Biochemist: The target is the antitoxin component of a putative toxin-antitoxin system from Selenomonas.

Its sequence is: MIVSEKDAQILQIIVKHCDEIIEISRLFGKSKKEFIENYAYHSSCSMLIQTIGEVVKKISSDFLEKVPGIPWKDIKKMRNLFAHDYDHSLDFEIVWDTIEQNIPILREVCAHILKENNYEIIRVKSLKFPK

The starting nanobody binder, numbered sequentially like the target, is: QVQLQESGGGLVQPGGSLRLSCAASGFTSGINVLSWVRQAPGEGREWVSSIIVEFNIKWYADSVKGRFTIARDNVKNTLYLLMDSLKSDDTAVYYCAKRSFKMLGPTEIYWGQGTQVTVSS

Folding the sequences together gives this model.
């Protein structure tokens, strides 16, 4: 698969944010209960999920059509998880499922494509914040 | 319907090898992820390895890297876990699991019945 430099840079950002979500989860112990109850945990991850949804909008349609197995429309909708005026309808159960089940897969697919095209991934620093 | 059946478990000495098999059927459209997950007595489930079927992308838990190999036979629709250099810490029930990749909504995971691996001297 041929990947433009612009699309590769967007994929690098996606992998970086996936790795940041994974590292935050490691820091908080990968606990669903902690995720729901700790606003630092769920707010930081939710921001990163929205950012992934935003950057996917910038990927070329050529690229998206070549990887139809990735649910690009659903990923774009992640930008709208917090589109309501009120946070009341946000379902942290769905966000938790996304983080634990789907973010690692998105990360692996994007990283695979980057490596096949001789692009490096952006390394994420280990977090040491006490909480 | 998705159906998963594991086999190949057994008793083996430390340093030995085993090959687990999972007969898998009922794949859905889109990206399908097959995984091996293990559960030691008195412990929670521990993810071991996964493969993304459509891309042949494989990855492993740190505890098994270099010792275990996940593989799939597309002709037989069979998932394998080749386990080398087995340790007593590898003793567990090993489950095959399958799920579709989607970003929103609950993820349905289909589980096999499990196969026992015991590493004992």
């Amino acid at each position: 698969m041929i990947v433009s430099e612009k699309d590769a840079q967007i994929l690098q950002i996606i992998v970086k944010h996936c790795d940041e979500i994974i590292e935050i989860s490691r820091l908080f112990g990968k606990s669903k209960k902690e995720f729901i109850e700790n606003y630092a945990y769920h707010s930081s991850c939710s921001m990163l999920i929205q950012t992934i949804g935003e950057v996917v909008k910038k990927i070329s349609s050529d690229f998206l059509e070549k990887v139809p197995g990735i649910p690009w429309k659903d990923i774009k909708k992640m930008r709208n998880l917090f589109a309501h005026d009120y946070d009341h309808s946000l379902d942290f159960e769905i966000v938790w499922d996304t983080i634990e089940q789907n973010i690692p897969i998105l990360r692996e697919v994007c990283a695979h494509i980057l490596k096949e095209n001789n692009y490096e991934i952006i390394r994420v620093k280990s977090l040491k914040f006490p909480k | 319907q998705v159906q998963l059946q594991e086999s190949g478990g057994g008793l083996v000495q430390p340093g030995g090898s085993l090959r687990l098999s999972c007969a898998a059927s009922g794949f859905t459209s889109g990206i399908n992820v097959l995984s091996w997950v293990r559960q030691a007595p008195g412990e929670g489930r521990e993810w071991v390895s996964s493969i993304i079927v459509e891309f042949n992308i494989k990855w492993y838990a740190d505890s098994v890297k270099g010792r275990f190999t996940i593989a799939r036979d597309n002709v037989k629709n069979t998932l394998y876990l080749l386990m080398d250099s087995l340790k007593s810490d590898d003793t567990a029930v090993y489950y095959c699991a399958k799920r579709s990749f989607k970003m929103l909504g609950p993820t349905e995971i289909y589980w096999g019945q499990g196969t026992q691996v015991t590493v004992s001297s």

Structural biologist: Nothing here is measured in a lab: the structures are predicted, and each effect is judged by how the modelled interface scores.

Biochemist: The first step changes the binder's CDR3 loop, M to Q at position 103 and P to E at position 106. What happens?

Structural biologist: Binder M103 lies against target I75, M78, I103 and L106, with a backbone hydrogen bond to T98, while binder P106 grazes target D97. The variant ranks far lower and has no reliable pose. A polar amide may suit that hydrophobic patch poorly, or glutamate may repel target D97; the effects cannot be separated.

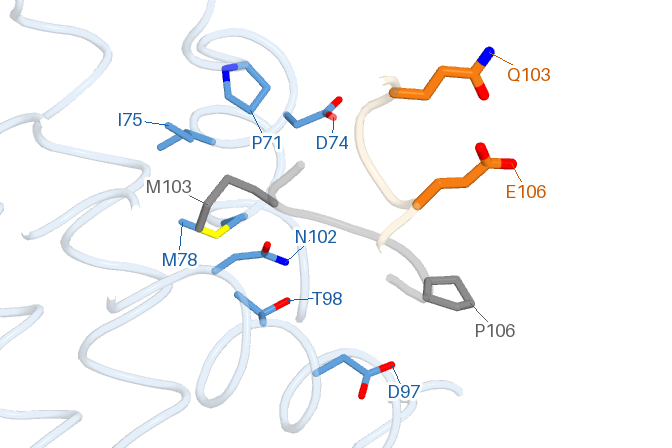
M to Q at 103 and P to E at 106, overlaid on the parent pose near target I75, M78 and D97, with old side chains gray, new ones orange and target residues blue. Here and below, any dashes link polar atoms that lie close in one sampled model; the text goes by what most predictions agree on, which may be fewer bonds.

Biochemist: What about P to R at position 106, beside target D97?

Structural biologist: The rank is essentially unchanged. Arginine only brushes target E93 and D97, perhaps too loosely for its charge to matter. The parent sequence stays.

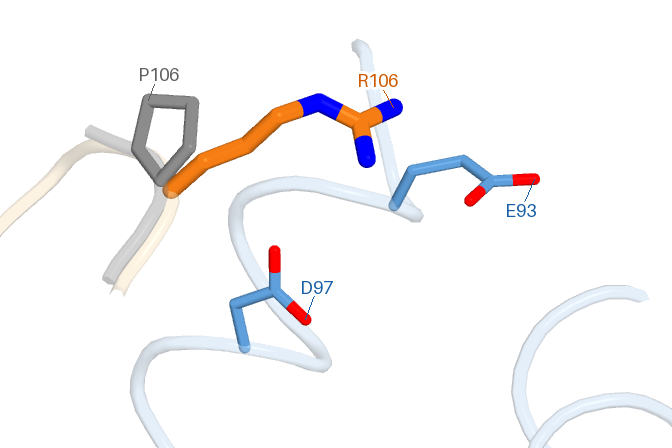
P to R at 106, with target E93 and D97.

Biochemist: In CDR1, binder I31 rests on target G69 and I70. How does I to T at position 31 fare?

Structural biologist: The modelled interface deteriorates sharply, leaving no trustworthy placement. Threonine is smaller and more polar, so it probably covers this target loop less well.

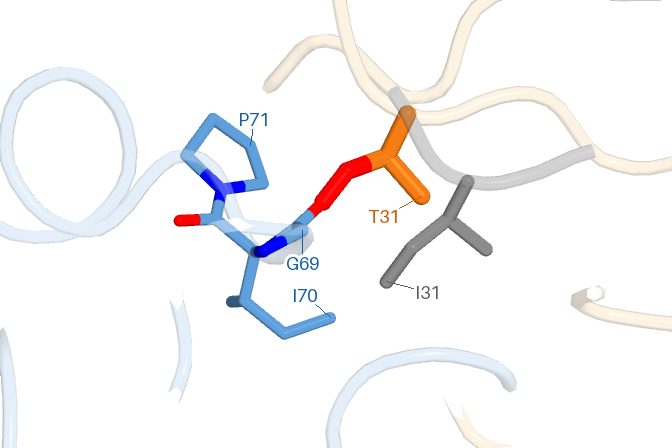
I to T at 31, with target G69, I70 and P71.

Biochemist: And T to S at position 107, where the threonine lightly touches target Q101 and N102?

Structural biologist: That ranks far worse, again without a dependable pose. Such light contacts don't explain the loss. Threonine's branched side chain might help hold CDR3 in shape.

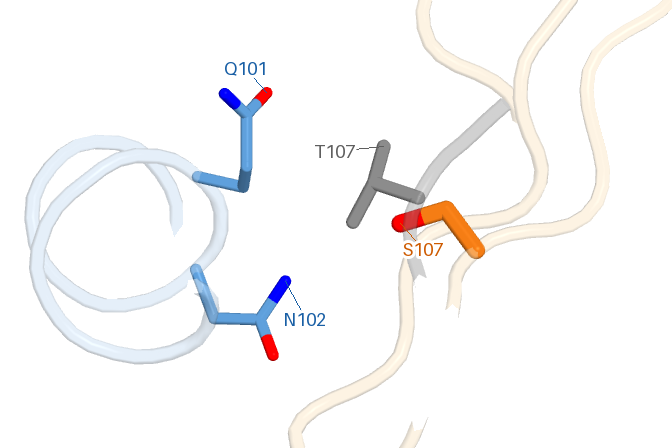
T to S at 107, with target Q101 and N102.

Biochemist: Next come I to P at position 31 and F to L at position 101. What do the old residues touch, and what follows?

Structural biologist: Binder I31 covers target G69 and I70, and binder F101 meets target I70, P71, N102, I105 and L106. The pair is inferior by the score. Proline retains only target G69, and leucine only target P71 and I105. Thinner packing may be the cause, though this step alone cannot assign it to either mutation.

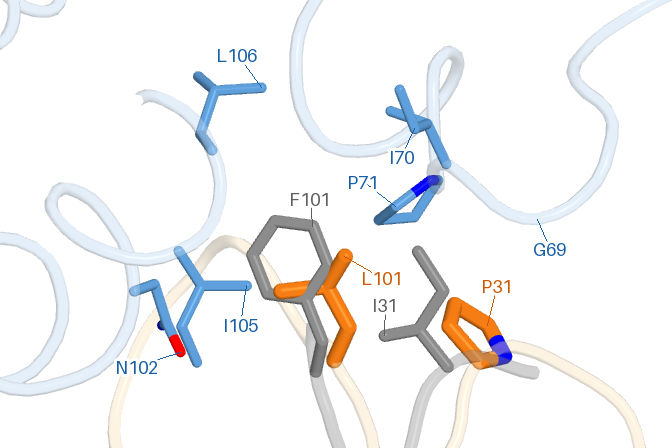
I to P at 31 and F to L at 101, with target G69, I70, P71 and I105.

Biochemist: Binder V33 touches target I105, and binder I57, in CDR2, lies along target E108, V109 and H112. What of V to Y at position 33 with I to E at position 57?

Structural biologist: It ranks lower. Tyrosine still meets target I105, while glutamate hydrogen-bonds to target H112 but sits close to E108. Binder W59 also loses target I105. Repulsion between the glutamates is a plausible cause, although the bulky tyrosine could contribute.

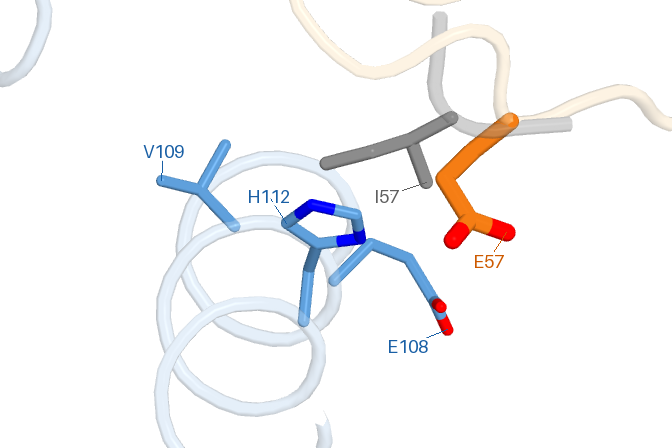
I to E at 57, with target E108, V109 and H112.

Biochemist: Binder G105 skims target I94 and D97. What does G to P at position 105 do?

Structural biologist: It ranks about level with the parent sequence. Proline makes no lasting target contact, and the loop apparently doesn't need glycine's flexibility here.

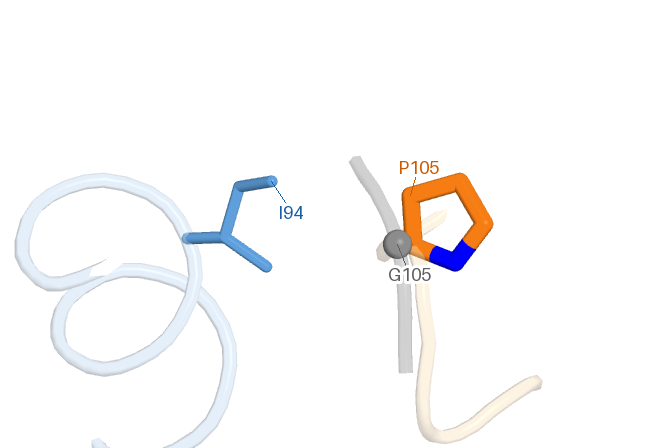
G to P at 105, with target I94.

Biochemist: How about M to F at position 103, in the patch formed by target I75, M78, I103 and L106?

Structural biologist: The score hardly moves. Phenylalanine reaches the same residues and also leans on target T98, with backbone hydrogen bonds to T98 and N102. The patch seems to accept a larger hydrophobic group without rewarding it.

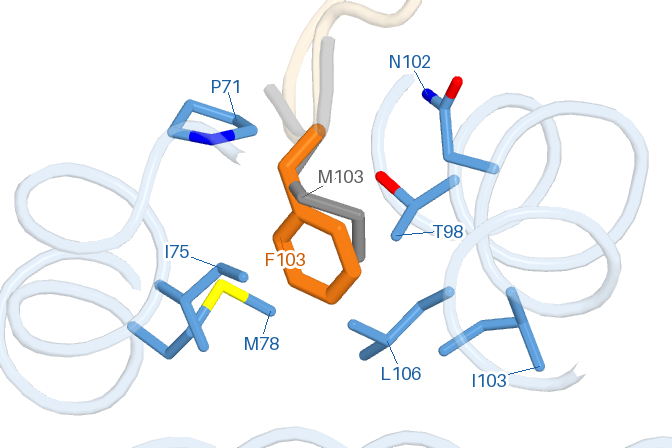
M to F at 103, with target I75, M78, T98, N102, I103 and L106.

Biochemist: Binder R99 hydrogen-bonds to target N102 and the backbone of Q101, both of which binder T107 grazes. Suppose R to Q at position 99 accompanies T to S at position 107?

Structural biologist: The variant is far inferior by the score and cannot be placed with confidence. Serine alone already does that, so this says little about glutamine.

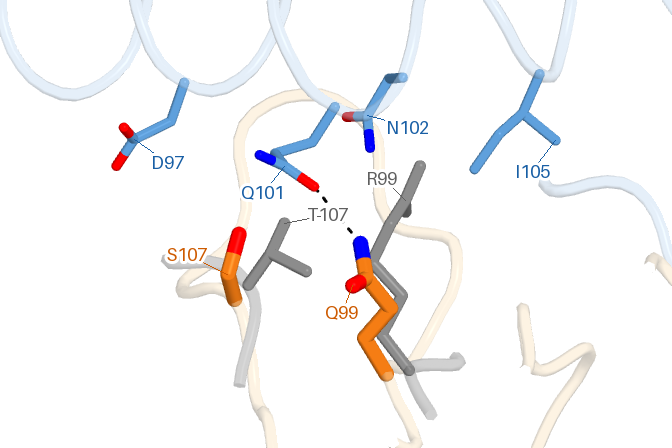
R to Q at 99 and T to S at 107, with target D97, Q101, N102 and I105.

Biochemist: Then I to L at position 52, which sits on target I105, and I to V at position 109, which just reaches target Q101?

Structural biologist: There is no real change in rank. Leucine keeps target I105, though binder V33 loses it, and the new valine has no stable partner. Both conservative swaps appear tolerated together.

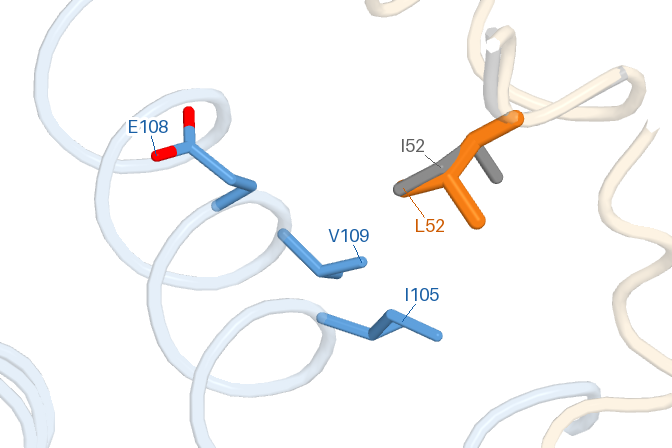
I to L at 52, with target I105, E108 and V109.

Biochemist: Binder L104 contacts target D74, M78 and L81. What comes of L to I at position 104?

Structural biologist: It ranks much the same. Isoleucine holds only target M78, which suggests the other contacts are dispensable in this setting.

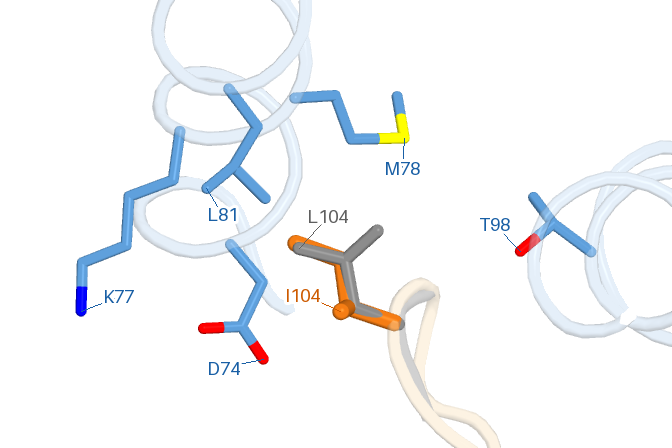
L to I at 104, with target D74, M78 and L81.

Biochemist: And M to L at position 103, back in the patch around target I75 and M78?

Structural biologist: The modelled interface holds steady. Leucine nestles against target P71, I75, M78 and L106. With methionine, phenylalanine and leucine ranking alike, hydrophobic character seems to matter more than exact shape.

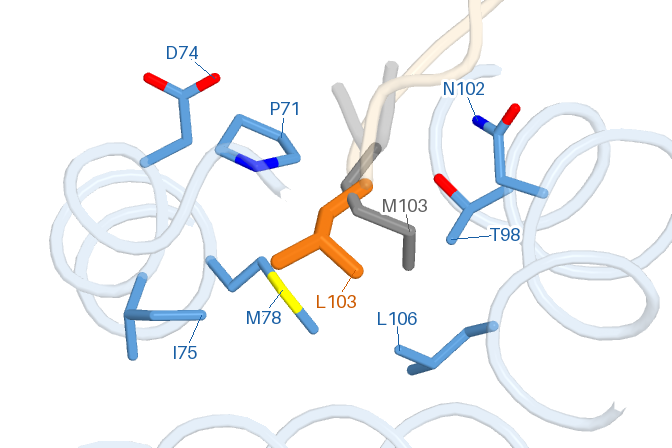
M to L at 103, with target P71, I75, M78 and L106.

Biochemist: Binder K102 makes a backbone hydrogen bond to target N102. What happens with K to G at position 102?

Structural biologist: The two roughly tie. Glycine makes the same bond, so the lysine side chain probably adds little. The parent sequence is still the starting one.

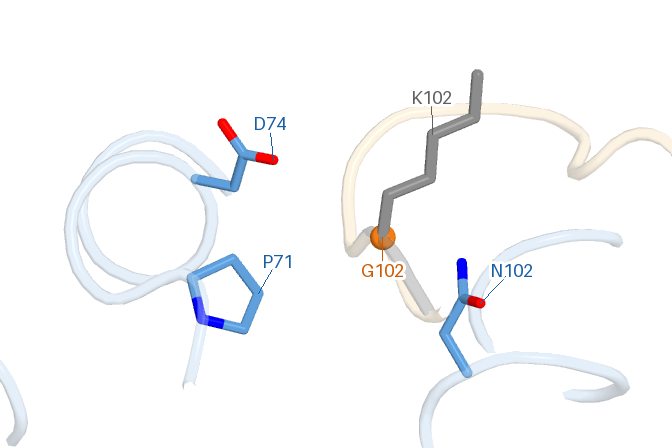
K to G at 102, with target P71, D74 and N102.

Biochemist: What about F to L at position 101 alone, where the ring spans target I70, P71, N102, I105 and L106?

Structural biologist: It ranks far higher and becomes the parent sequence. Leucine keeps all those partners except target L106. Binder I52 gains target V109, binder L104 gains target K77, and binder T107 replaces R99 in hydrogen-bonding to target N102. The smaller side chain may let the surrounding loops settle more closely. This also points to proline at binder position 31 as the liability in the earlier pairing.

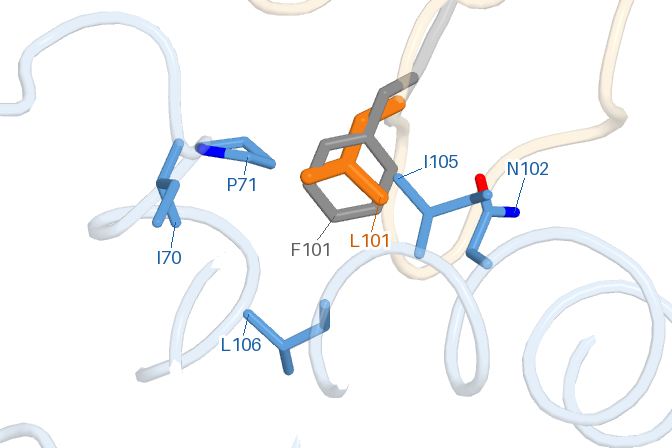
F to L at 101, with target I70, P71, N102, I105 and L106.

Biochemist: Binder R99 now bonds to the backbone of target Q101 and rests on I105, while binder I109 brushes target Q101. How do R to K at position 99 and I to P at position 109 compare?

Structural biologist: The modelled interface deteriorates, so neither is kept. Lysine only skims target Q101 and I105, proline has no persistent contact, and binder T107 loses its bond to target N102. Lysine may not reproduce arginine's hydrogen bonding, or proline may distort the loop.

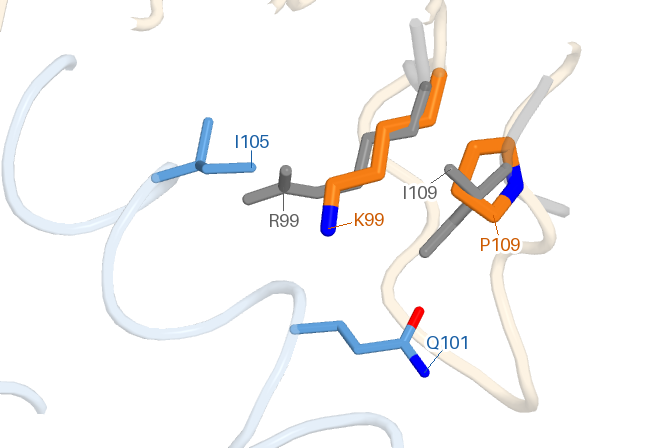
R to K at 99 and I to P at 109, with target Q101 and I105.

Biochemist: Binder G30 makes glancing contact with target G69. What does G to N at position 30 bring?

Structural biologist: This ranks better and is carried forward. Asparagine itself scarcely touches target G69, but neighbouring binder I31 gains a backbone-to-backbone hydrogen bond with it. The benefit is probably indirect, through the shape of CDR1.

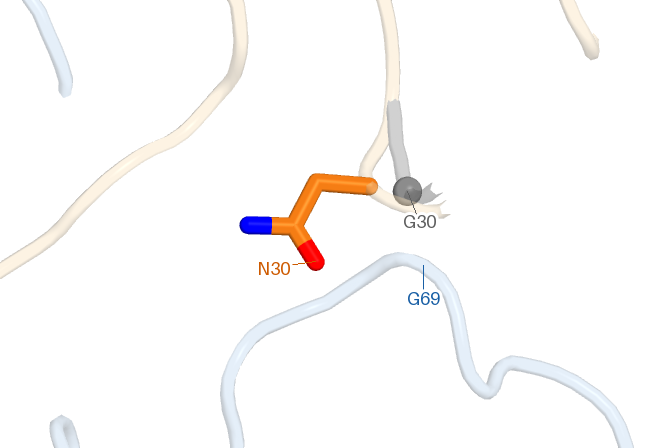
G to N at 30, with target G69.

Biochemist: And G to K at position 105 with P to R at position 106? The glycine grazes target I94 and D97, and the proline grazes D97.

Structural biologist: The modelled interface improves, and both join the parent sequence. Lysine lies against target D74 and forms a salt bridge with it, while arginine only brushes target I94 and D97. Binder L104 trades target K77 for V95. The salt bridge is the likeliest reason, since arginine alone is neutral in the starting sequence, but no variant isolates the lysine.

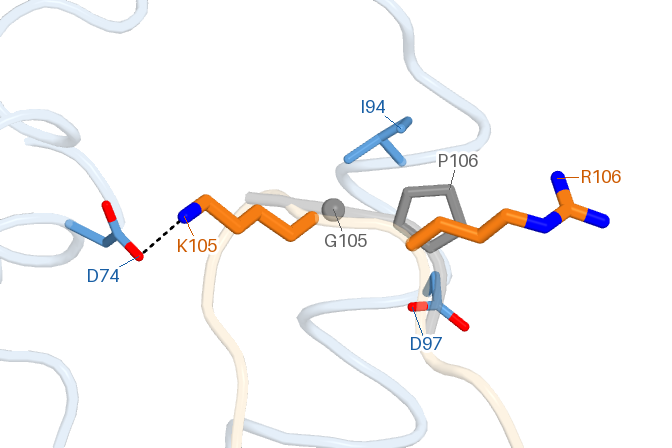
G to K at 105 and P to R at 106, with target D74, I94 and D97.

Biochemist: Which design ranks highest overall?

Structural biologist: The one combining G to N at position 30, F to L at position 101, G to K at position 105 and P to R at position 106. It ranks far above the start, and its interface is predicted with confidence.

Its sequence is: QVQLQESGGGLVQPGGSLRLSCAASGFTSNINVLSWVRQAPGEGREWVSSIIVEFNIKWYADSVKGRFTIARDNVKNTLYLLMDSLKSDDTAVYYCAKRSLKMLKRTEIYWGQGTQVTVSS

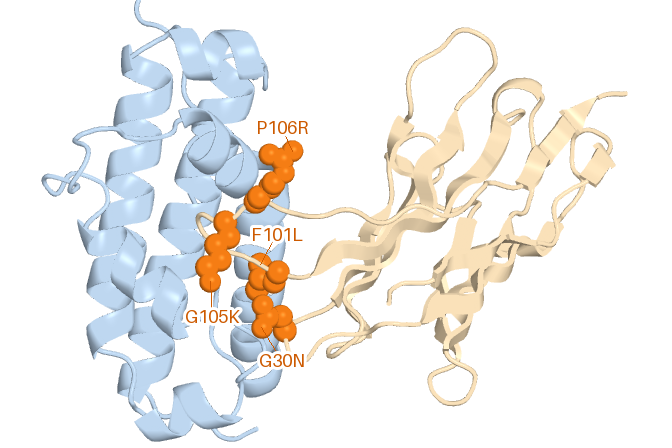
The whole final complex, with the target pale blue, the binder pale orange and side chains that differ from the start as orange spheres.

Biochemist: So what does this target want from a binder?

Structural biologist: The predictions favor hydrophobic coverage of its helices and the adjoining loop. Binder position 101 prefers leucine to phenylalanine against target I70, P71 and I105. Binder 103 accepts methionine, leucine or phenylalanine against target I75 and M78, and binder 104 takes leucine or isoleucine beside target M78. Isoleucine at binder 31 covers target G69 and I70, apparently helped by asparagine at binder 30. Binder V33, I52, F55, I57 and W59 line the target helix from I105 to I113.

Around that core, they favor specific polar partners: arginine at binder 99 for target Q101, threonine at binder 107 for target D97 and N102, and the backbone of binder 102 for target N102. Lysine at binder 105, introduced alongside arginine at 106, pairs with target D74.

They disfavor threonine or proline at binder 31 and serine at binder 107. On the weaker evidence of paired mutations, they also argue against a polar residue at binder 103, acidic side chains near target E108 or D97, and lysine at binder 99 combined with proline at 109.